An isoleucine on a helix of the target lies among several side chains of the starting nanobody, with a proline, a glutamate and a histidine as its neighbors. That target is the 13 kDa ribonucleoprotein-associated protein of Eremothecium gossypii. Every complex described here is a computer model, and every binding outcome a prediction drawn from it.

Target sequence: MSSTPNPKAFPLADAALTQQILDVVQQASNMRQLKKGANEATKTLNRGISEFIIMAADCEPIEILLHLPLLCEDKNVPYVFVPSRVALGRACGVSRPVIAASITTNDASAIKSQIYAVKDKIETLLI

Starting nanobody: QVQLQESGGGLVQPGGSLRLSCAASGRIDDDDPESWFRQAPGKEREFVATAHWEFGRTFYADSVQGRFTVSRDNAKNTVYLQMNSLKPEDTAVYYCAIFRLLDPGDPEAYWGQGTQVTVSS

Predicted starting complex, target first:
Amino acid sequence: MSSTPNPKAFPLADAALTQQILDVVQQASNMRQLKKGANEATKTLNRGISEFIIMAADCEPIEILLHLPLLCEDKNVPYVFVPSRVALGRACGVSRPVIAASITTNDASAIKSQIYAVKDKIETLLI
Amino acid sequence: QVQLQESGGGLVQPGGSLRLSCAASGRIDDDDPESWFRQAPGKEREFVATAHWEFGRTFYADSVQGRFTVSRDNAKNTVYLQMNSLKPEDTAVYYCAIFRLLDPGDPEAYWGQGTQVTVSS
């Protein structure tokens, strides 16, 4: 695993935030509030149902993800990179890597407060 | 399965222009990013440009921004790299690539054979 993160993977979550993000991803997967994949994440943004977007900083080439930050900015949706697509895949409940995922909106969700706590932290990174 | 063939490389003087082509055999979806990479002798392969056709976005390496443009002709199933204001540091073998997004899973990459571009007096 490289100790030199790709500078295009901005913002990159630190270890503590990464663990919090991955925990929320796992809970969202269990609650069916998760879409996994770069194409599915894009669809949630276009449909206006995304709370925030997670991308993997070790995606090669990373440039295949870079429309997502621009779309998130257009839609005013927070976004963040985590270091490992393998770890993101595990949090998504699959044995394959996941290069991007979207937490979807549900006003009645039992995990709404956890999602919003992560959104607030991500928003402080995007200043 | 997709096969890619680059063409249009050659010898050109500094300040000149070339247009590279990448002809594809097989189905290409607008959802699959299409990219150009290059590799100079003794160096690692480096990113040049990528296009996300479905969403109308293109990205360029800083070293080529403003000089290179990616376009396509869907009728010919062909992607182009227009290279203007060429510099000696642009000398490399240029590769086109398509990244099929499998979601989940790592993207499936299809590479061309490469075309040589030499920028020299």

The isoleucine is the target's Ile64. Residues are numbered sequentially along each chain, without an antibody numbering scheme. Each design makes substitutions in the baseline, the best binder so far, and is compared with it.

What does F55Y do? The binder's Phe55, in CDR2, rests against the target's Thr42 and His67.

Result: Predicted binding is essentially unchanged, and the baseline stays. Tyrosine keeps the same partners, and its hydroxyl finds no steady hydrogen bond.

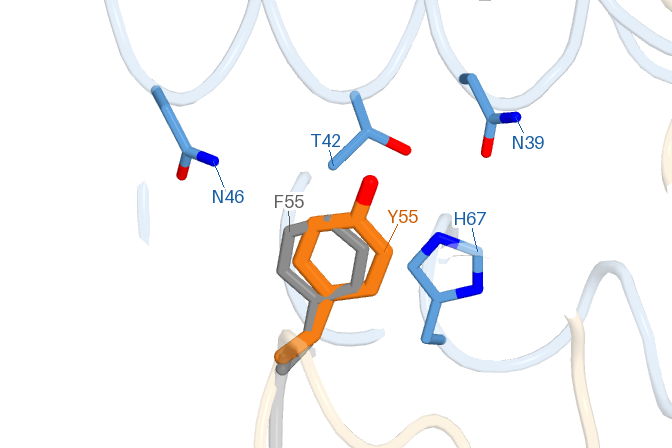
F55Y near the target's Thr42, Asn46 and His67, with the old side chain gray, the new one orange and target residues blue. These views use one predicted model apiece and draw its polar contacts as dashes; the text counts only contacts that most of the models share.

How does P33D fare? The binder's Pro33, in CDR1, leans on the target's Ile64.

Result: It is predicted to diminish binding and is dropped. Aspartate still touches Ile64, but the binder's Thr50 loses the target's Glu63, and its His52 loses both Ile64 and a hydrogen bond to the Glu63 backbone. A charge is probably ill suited to this nonpolar spot.

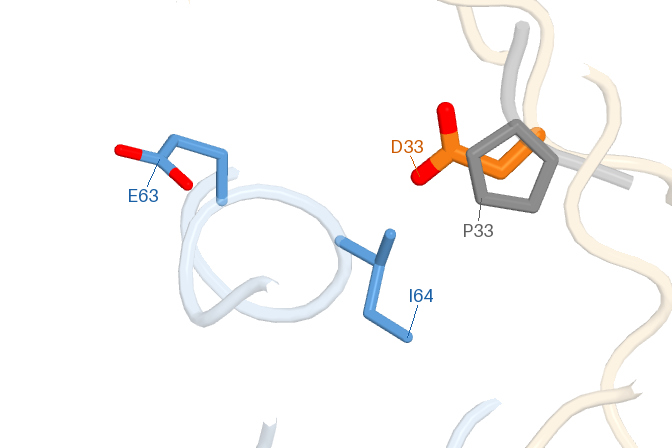
P33D beside the target's Glu63 and Ile64.

What happens with F59L/F99M? Phe59 in CDR2 covers the target's Leu66, His67 and Leu70, while Phe99 in CDR3 meets the target's Pro61 and Ile64.

Result: The pair is predicted to diminish binding, so neither is kept. Methionine preserves the contacts at 99, but leucine at 59 reaches only Leu66, and the binder's His52 loses its bond to the target's Glu63 backbone. Reduced coverage of the helix is a plausible cause, though the substitutions are not tested separately.

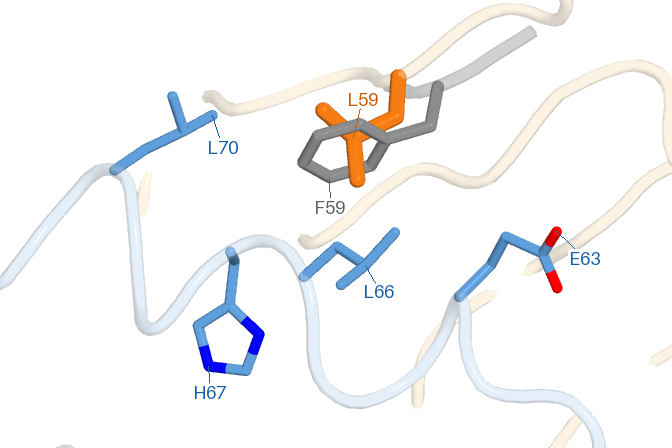
F59L with the target's Leu66, His67 and Leu70.

What about H52N? The binder's His52, in CDR2, lies against the target's Ile64 and His67, and hydrogen-bonds to His67 and the Glu63 backbone.

Result: Predicted binding holds about level, leaving the baseline in place. Asparagine maintains the bond and contact with His67 but gives up the rest, and the binder's Phe55 leaves the target's Thr42. Those interactions appear dispensable here.

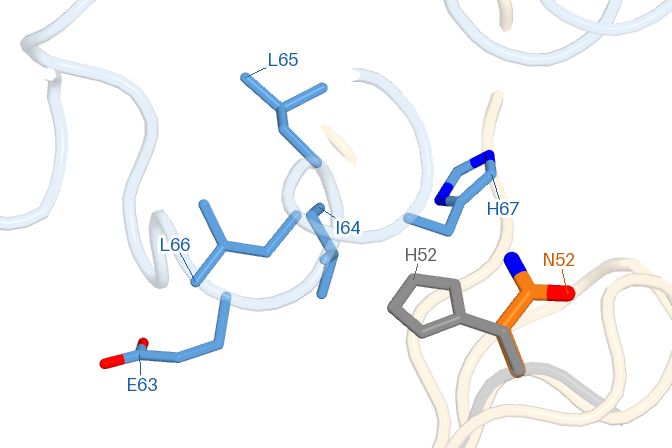
H52N alongside the target's Glu63, Ile64 and His67.

What comes of D31T/P33V/L102M/D106E? In CDR1, Asp31 grazes the target's Asn39 and Pro33 touches its Ile64. In CDR3, Leu102 brushes the target's Arg96, while Asp106 rests on its Pro97 and forms a salt bridge with its Arg85.

Result: Together they leave predicted binding much as it was, and none is adopted. Valine and glutamate retain the old partners, while Thr31 and Met102 make no lasting contact. The binder's Asp103 gains a bond to the target's Glu40 backbone, though this brings like charges close, and its Gly105 loses a backbone bond to the target's Pro97. Gains and losses may cancel.

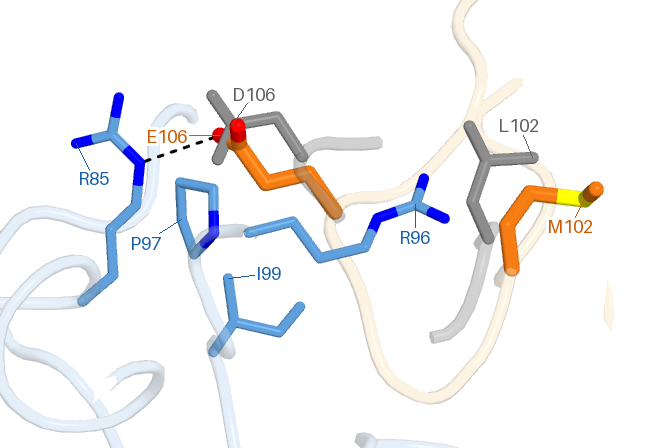
D106E and L102M near the target's Arg85, Arg96 and Pro97.

Where does F55E/L102Y lead? The binder's Phe55 contacts the target's Thr42 and His67, and its Leu102 only skims the target's Arg96.

Result: This design is predicted to diminish binding and is set aside. Glutamate keeps Thr42 but loses His67, and Tyr102 finds no steady partner. The binder's Asp103 also loses its bonds to the backbone of the target's Ala38 and Asn39. Position 55 may prefer a ring, although either substitution could be responsible.

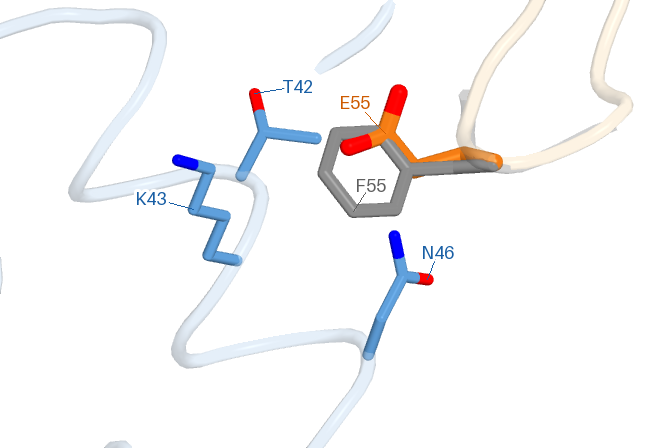
F55E near the target's Thr42, Lys43 and Asn46, with the old binder laid onto the new pose.

What does H52T change? It replaces the binder's histidine that contacts the target's Glu63, Ile64 and His67.

Result: Binding is predicted to stay about the same, and so does the baseline. Threonine makes only a glancing contact with His67. The binder's Phe59 loses the target's Leu70, while its Asp31 settles against the target's Asn39. As with asparagine, the histidine's hydrogen bonds seem less important than they look.

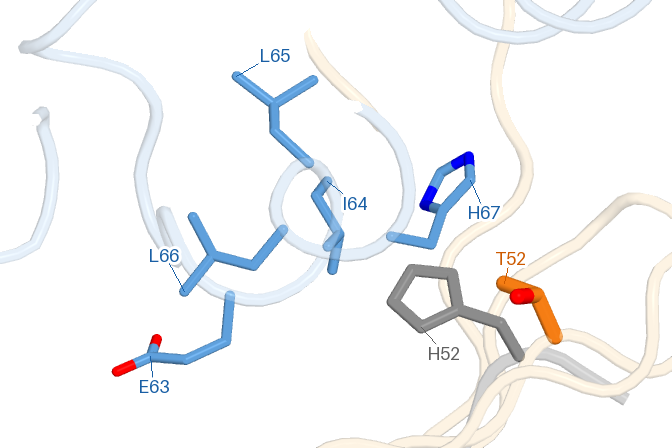
H52T facing the target's Glu63, Ile64 and His67.

How does P107I play out? The binder's Pro107, in CDR3, sits against the target's Ile64 and Ile99.

Result: The substitution is predicted to diminish binding and is not retained. Isoleucine holds Ile64 but loses Ile99. Elsewhere, the binder's Arg57 loses its salt bridge to the target's Asp74, and its Asp103 slips from the target's Gly37 and Ala38. Being hydrophobic is apparently not enough here, and the branched side chain may seat the loop differently.

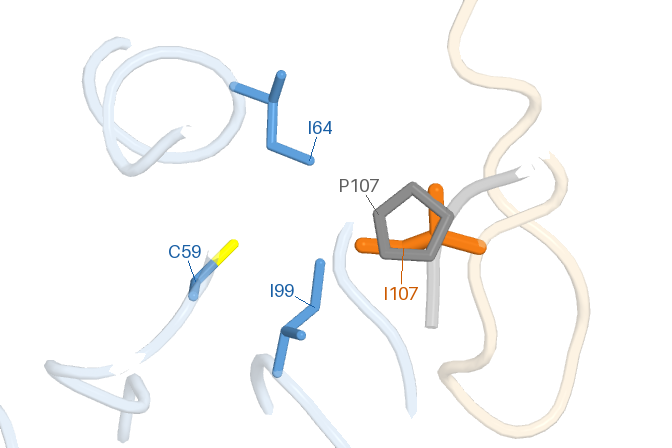
P107I with the target's Cys59, Ile64 and Ile99.

What follows from T50E/F99L? Thr50 in CDR2 lies against the target's Glu63, and Phe99 in CDR3 against the target's Pro61 and Ile64.

Result: The combination is predicted to diminish binding sharply and is discarded. No reliable bound arrangement emerges, so there are no new contacts to read. Repulsion between the new glutamate and Glu63 is a reasonable suspicion, but this pair cannot establish it.

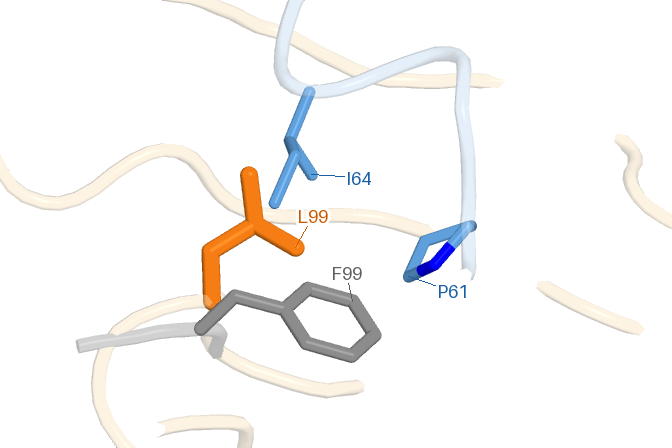
F99L near the target's Pro61 and Ile64, with the variant laid onto the earlier design's pose.

What about P33L/H52L/G105A/P107F? The binder's Pro33, His52 and Pro107 all touch the target's Ile64, with His52 also bonding to Glu63 and His67, and Pro107 reaching Ile99. The binder's Gly105 makes a backbone bond with the target's Pro97.

Result: These are predicted to diminish binding, and the baseline stands. The nanobody shifts on the target. Leu33 adds His67, Leu52 touches only His67, Ala105 rests on Pro97 without the bond, and Phe107 trades Ile99 for Pro61. The binder's Phe37 and Thr50 lose the target's Pro61 and Glu63, respectively. The combined change in shape may disturb the fit.

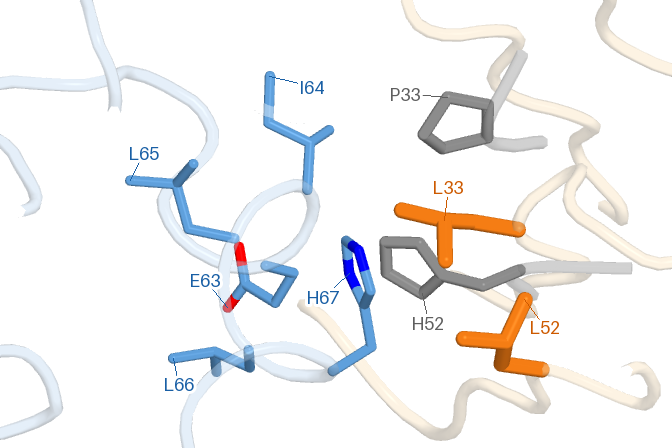
H52L and P33L around the target's Glu63, Ile64 and His67.

How does D31L/T50V/D106K/P107V fare? The binder's Asp31 grazes the target's Asn39, Thr50 meets its Glu63, Asp106 contacts its Arg85 and Pro97, and Pro107 touches its Ile64 and Ile99.

Result: The set is predicted to diminish binding and is left behind. Both valines preserve the old contacts, and Leu31 makes only light ones. Lys106 loses the salt bridge and scarcely reaches Pro97. A positive charge near Arg85 could be unfavorable, but its effect is not isolated.

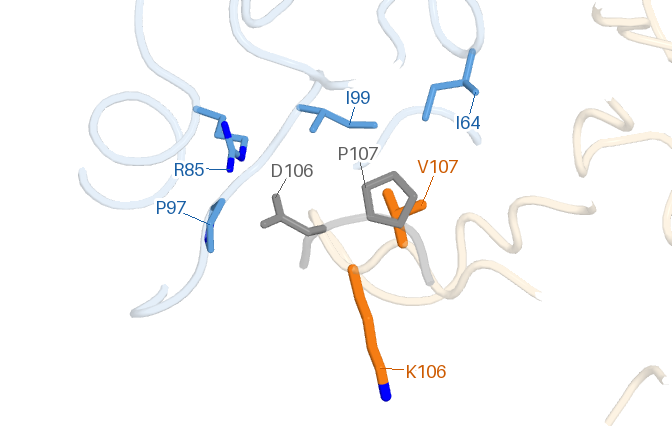
P107V and D106K near the target's Ile64, Arg85, Pro97 and Ile99.

What does L101F do? The binder's Leu101, in CDR3, rests on the target's Asn39.

Result: It is predicted to boost binding, and this design becomes the baseline. Phenylalanine keeps Asn39 and extends to the target's Ala38, Ile64 and Ile99. The binder's His52 and Asp103 also gain bonds to the backbone of the target's Ile64 and Glu40, respectively. The ring probably fills a largely nonpolar space that leucine left open.

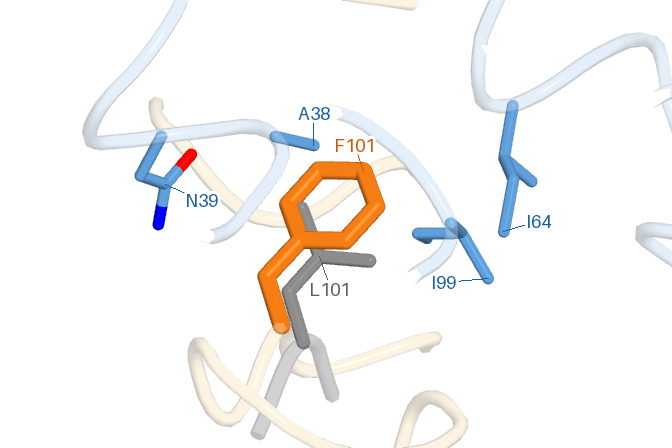
L101F among the target's Ala38, Asn39, Ile64 and Ile99.

What happens with F55Y/R57Y/P104S/P107Y? In the current baseline, Phe55 touches the target's Thr42, His67 and Leu71, and its CDR2 neighbor Arg57 lies on the target's Leu70. In CDR3, Pro104 meets the target's Val94, and Pro107 its Ile64 and Ile99.

Result: The group is predicted to boost binding, and all four substitutions join the baseline. Tyr55 adds a hydrogen bond to the target's Asn46, while Tyr57 spreads across His67, Leu70 and Leu71. Ser104 makes only faint contacts. Tyr107 keeps both isoleucines, reaches the target's Cys59 and bonds to its Glu60 backbone, and the binder's Gly105 gains a backbone bond with Ile99.

Tyrosine can cover nonpolar surface while bonding at its edge, which may explain the gain. No single substitution earns the credit, and F55Y alone made little predicted difference earlier.

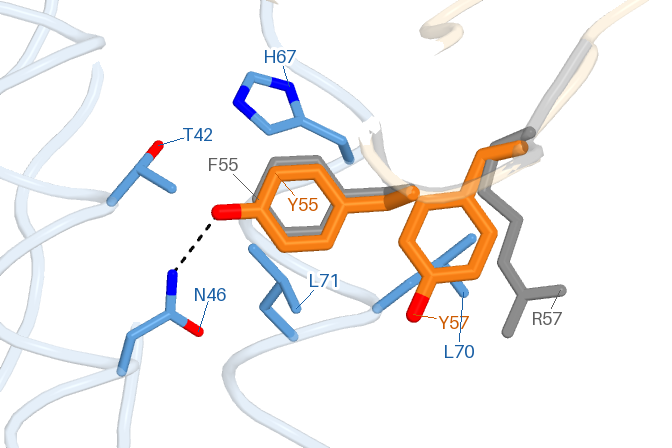
F55Y and R57Y with the target's Thr42, Asn46, His67, Leu70 and Leu71.

Where does T50S/D106E lead? The binder's Thr50 contacts the target's Glu63, while its Asp106 pairs with the target's Arg85 and rests on Pro97.

Result: The pair is predicted to diminish binding and is not carried forward. Serine has no steady contact, Glu106 switches its salt bridge to the target's Arg96, and the binder's Tyr107 loses the target's Cys59. D106E appeared earlier in a neutral design, so threonine's missing methyl group may matter, though the baseline has since changed.

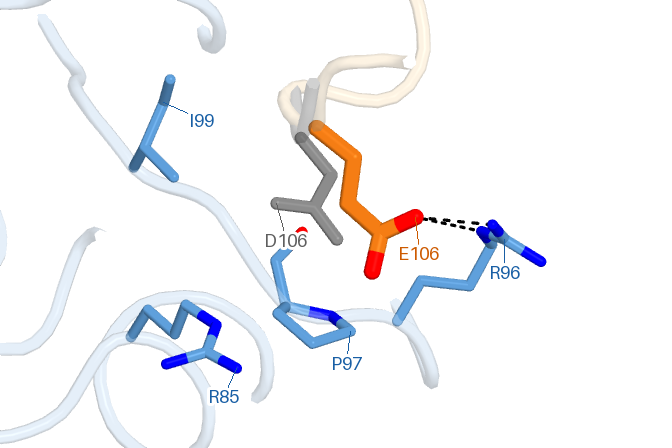
D106E near the target's Arg85, Arg96 and Pro97.

What comes of T50N/Y57E/F99T/D106V? The binder's Thr50 touches the target's Glu63, and Tyr57 covers its His67, Leu70 and Leu71. The binder's Phe99 meets the target's Pro61 and Ile64, and Asp106 its Arg85 and Pro97.

Result: This set is predicted to diminish binding severely and is dropped. Modeling yields no dependable complex, so contacts cannot explain the loss. Replacing aromatic rings with smaller, polar side chains plausibly strips away too much nonpolar packing.

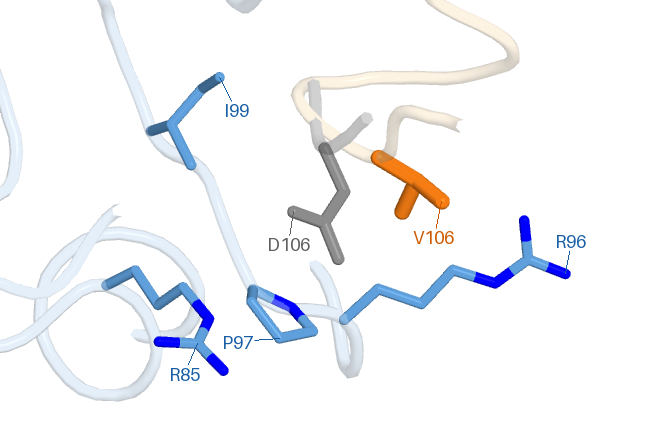
D106V beside the target's Arg85, Arg96 and Pro97.

How does D31T/F99L play out? The binder's Asp31 lightly touches the target's Asn39, and its Phe99 lies on the target's Pro61 and Ile64.

Result: The two are predicted to boost binding, giving a new baseline. Both new residues keep the old contacts. In the binder's framework, Phe47 gains the target's Pro61 and Tyr60 makes a backbone hydrogen bond to the target's Lys8, while Asp106 in CDR3 loses its salt bridge. The smaller leucine may let the framework settle closer, but the substitutions cannot be separated. Leucine's tolerance here also points toward T50E as the trouble in T50E/F99L.

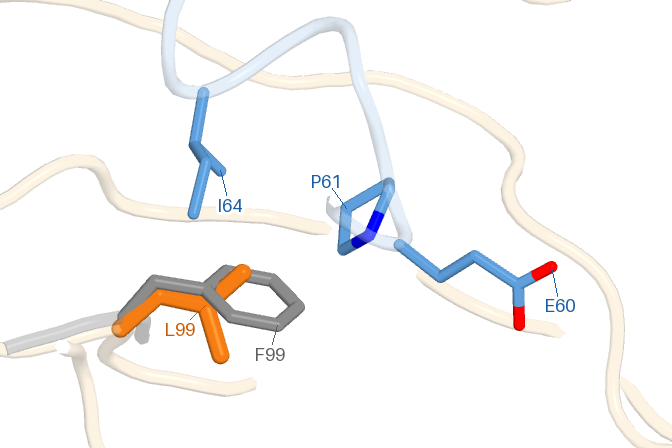
F99L with the target's Glu60, Pro61 and Ile64.

That design is the best overall. It carries D31T/F55Y/R57Y/F99L/L101F/P104S/P107Y and is predicted to bind far better than the starting nanobody, with a confidently modeled interface.

Final nanobody: QVQLQESGGGLVQPGGSLRLSCAASGRIDDTDPESWFRQAPGKEREFVATAHWEYGYTFYADSVQGRFTVSRDNAKNTVYLQMNSLKPEDTAVYYCAILRFLDSGDYEAYWGQGTQVTVSS

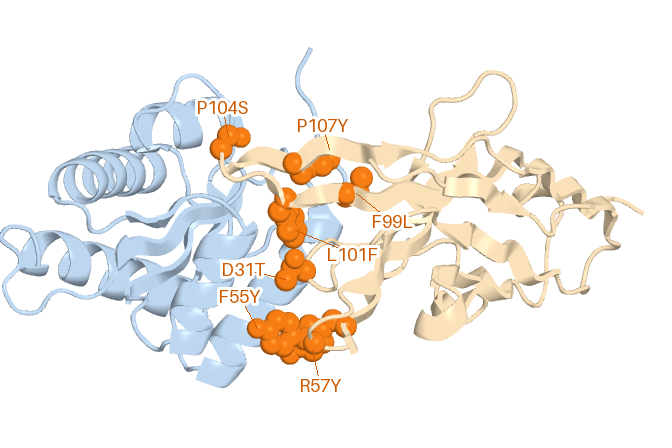
The whole final complex, with the target pale blue, the binder pale orange and side chains that differ from the start as orange spheres.

So what does this target want? The predictions favor broad, mostly nonpolar coverage around its Ile64. The clearest evidence is for phenylalanine at binder position 101, spanning the target's Ala38, Asn39, Ile64 and Ile99. Leucine or phenylalanine at 99 covers the target's Pro61 and Ile64, and tyrosine at 107, favored as part of a group, combines packing with a backbone hydrogen bond. Along the target's helix from Leu66 to Leu71, the models favor aromatic rings at binder positions 55, 57 and 59.

They also favor keeping the binder's Thr50 against the target's Glu63, since every design replacing it fares worse, although always alongside other substitutions. Binder position 52 accepts smaller polar residues, and the salt bridges of the starting complex are absent from the best one. The substitutions to avoid are aspartate at 33 and isoleucine at 107, each predicted to diminish binding on its own, and, more tentatively, glutamate at 50, 55 or 57 and lysine at 106.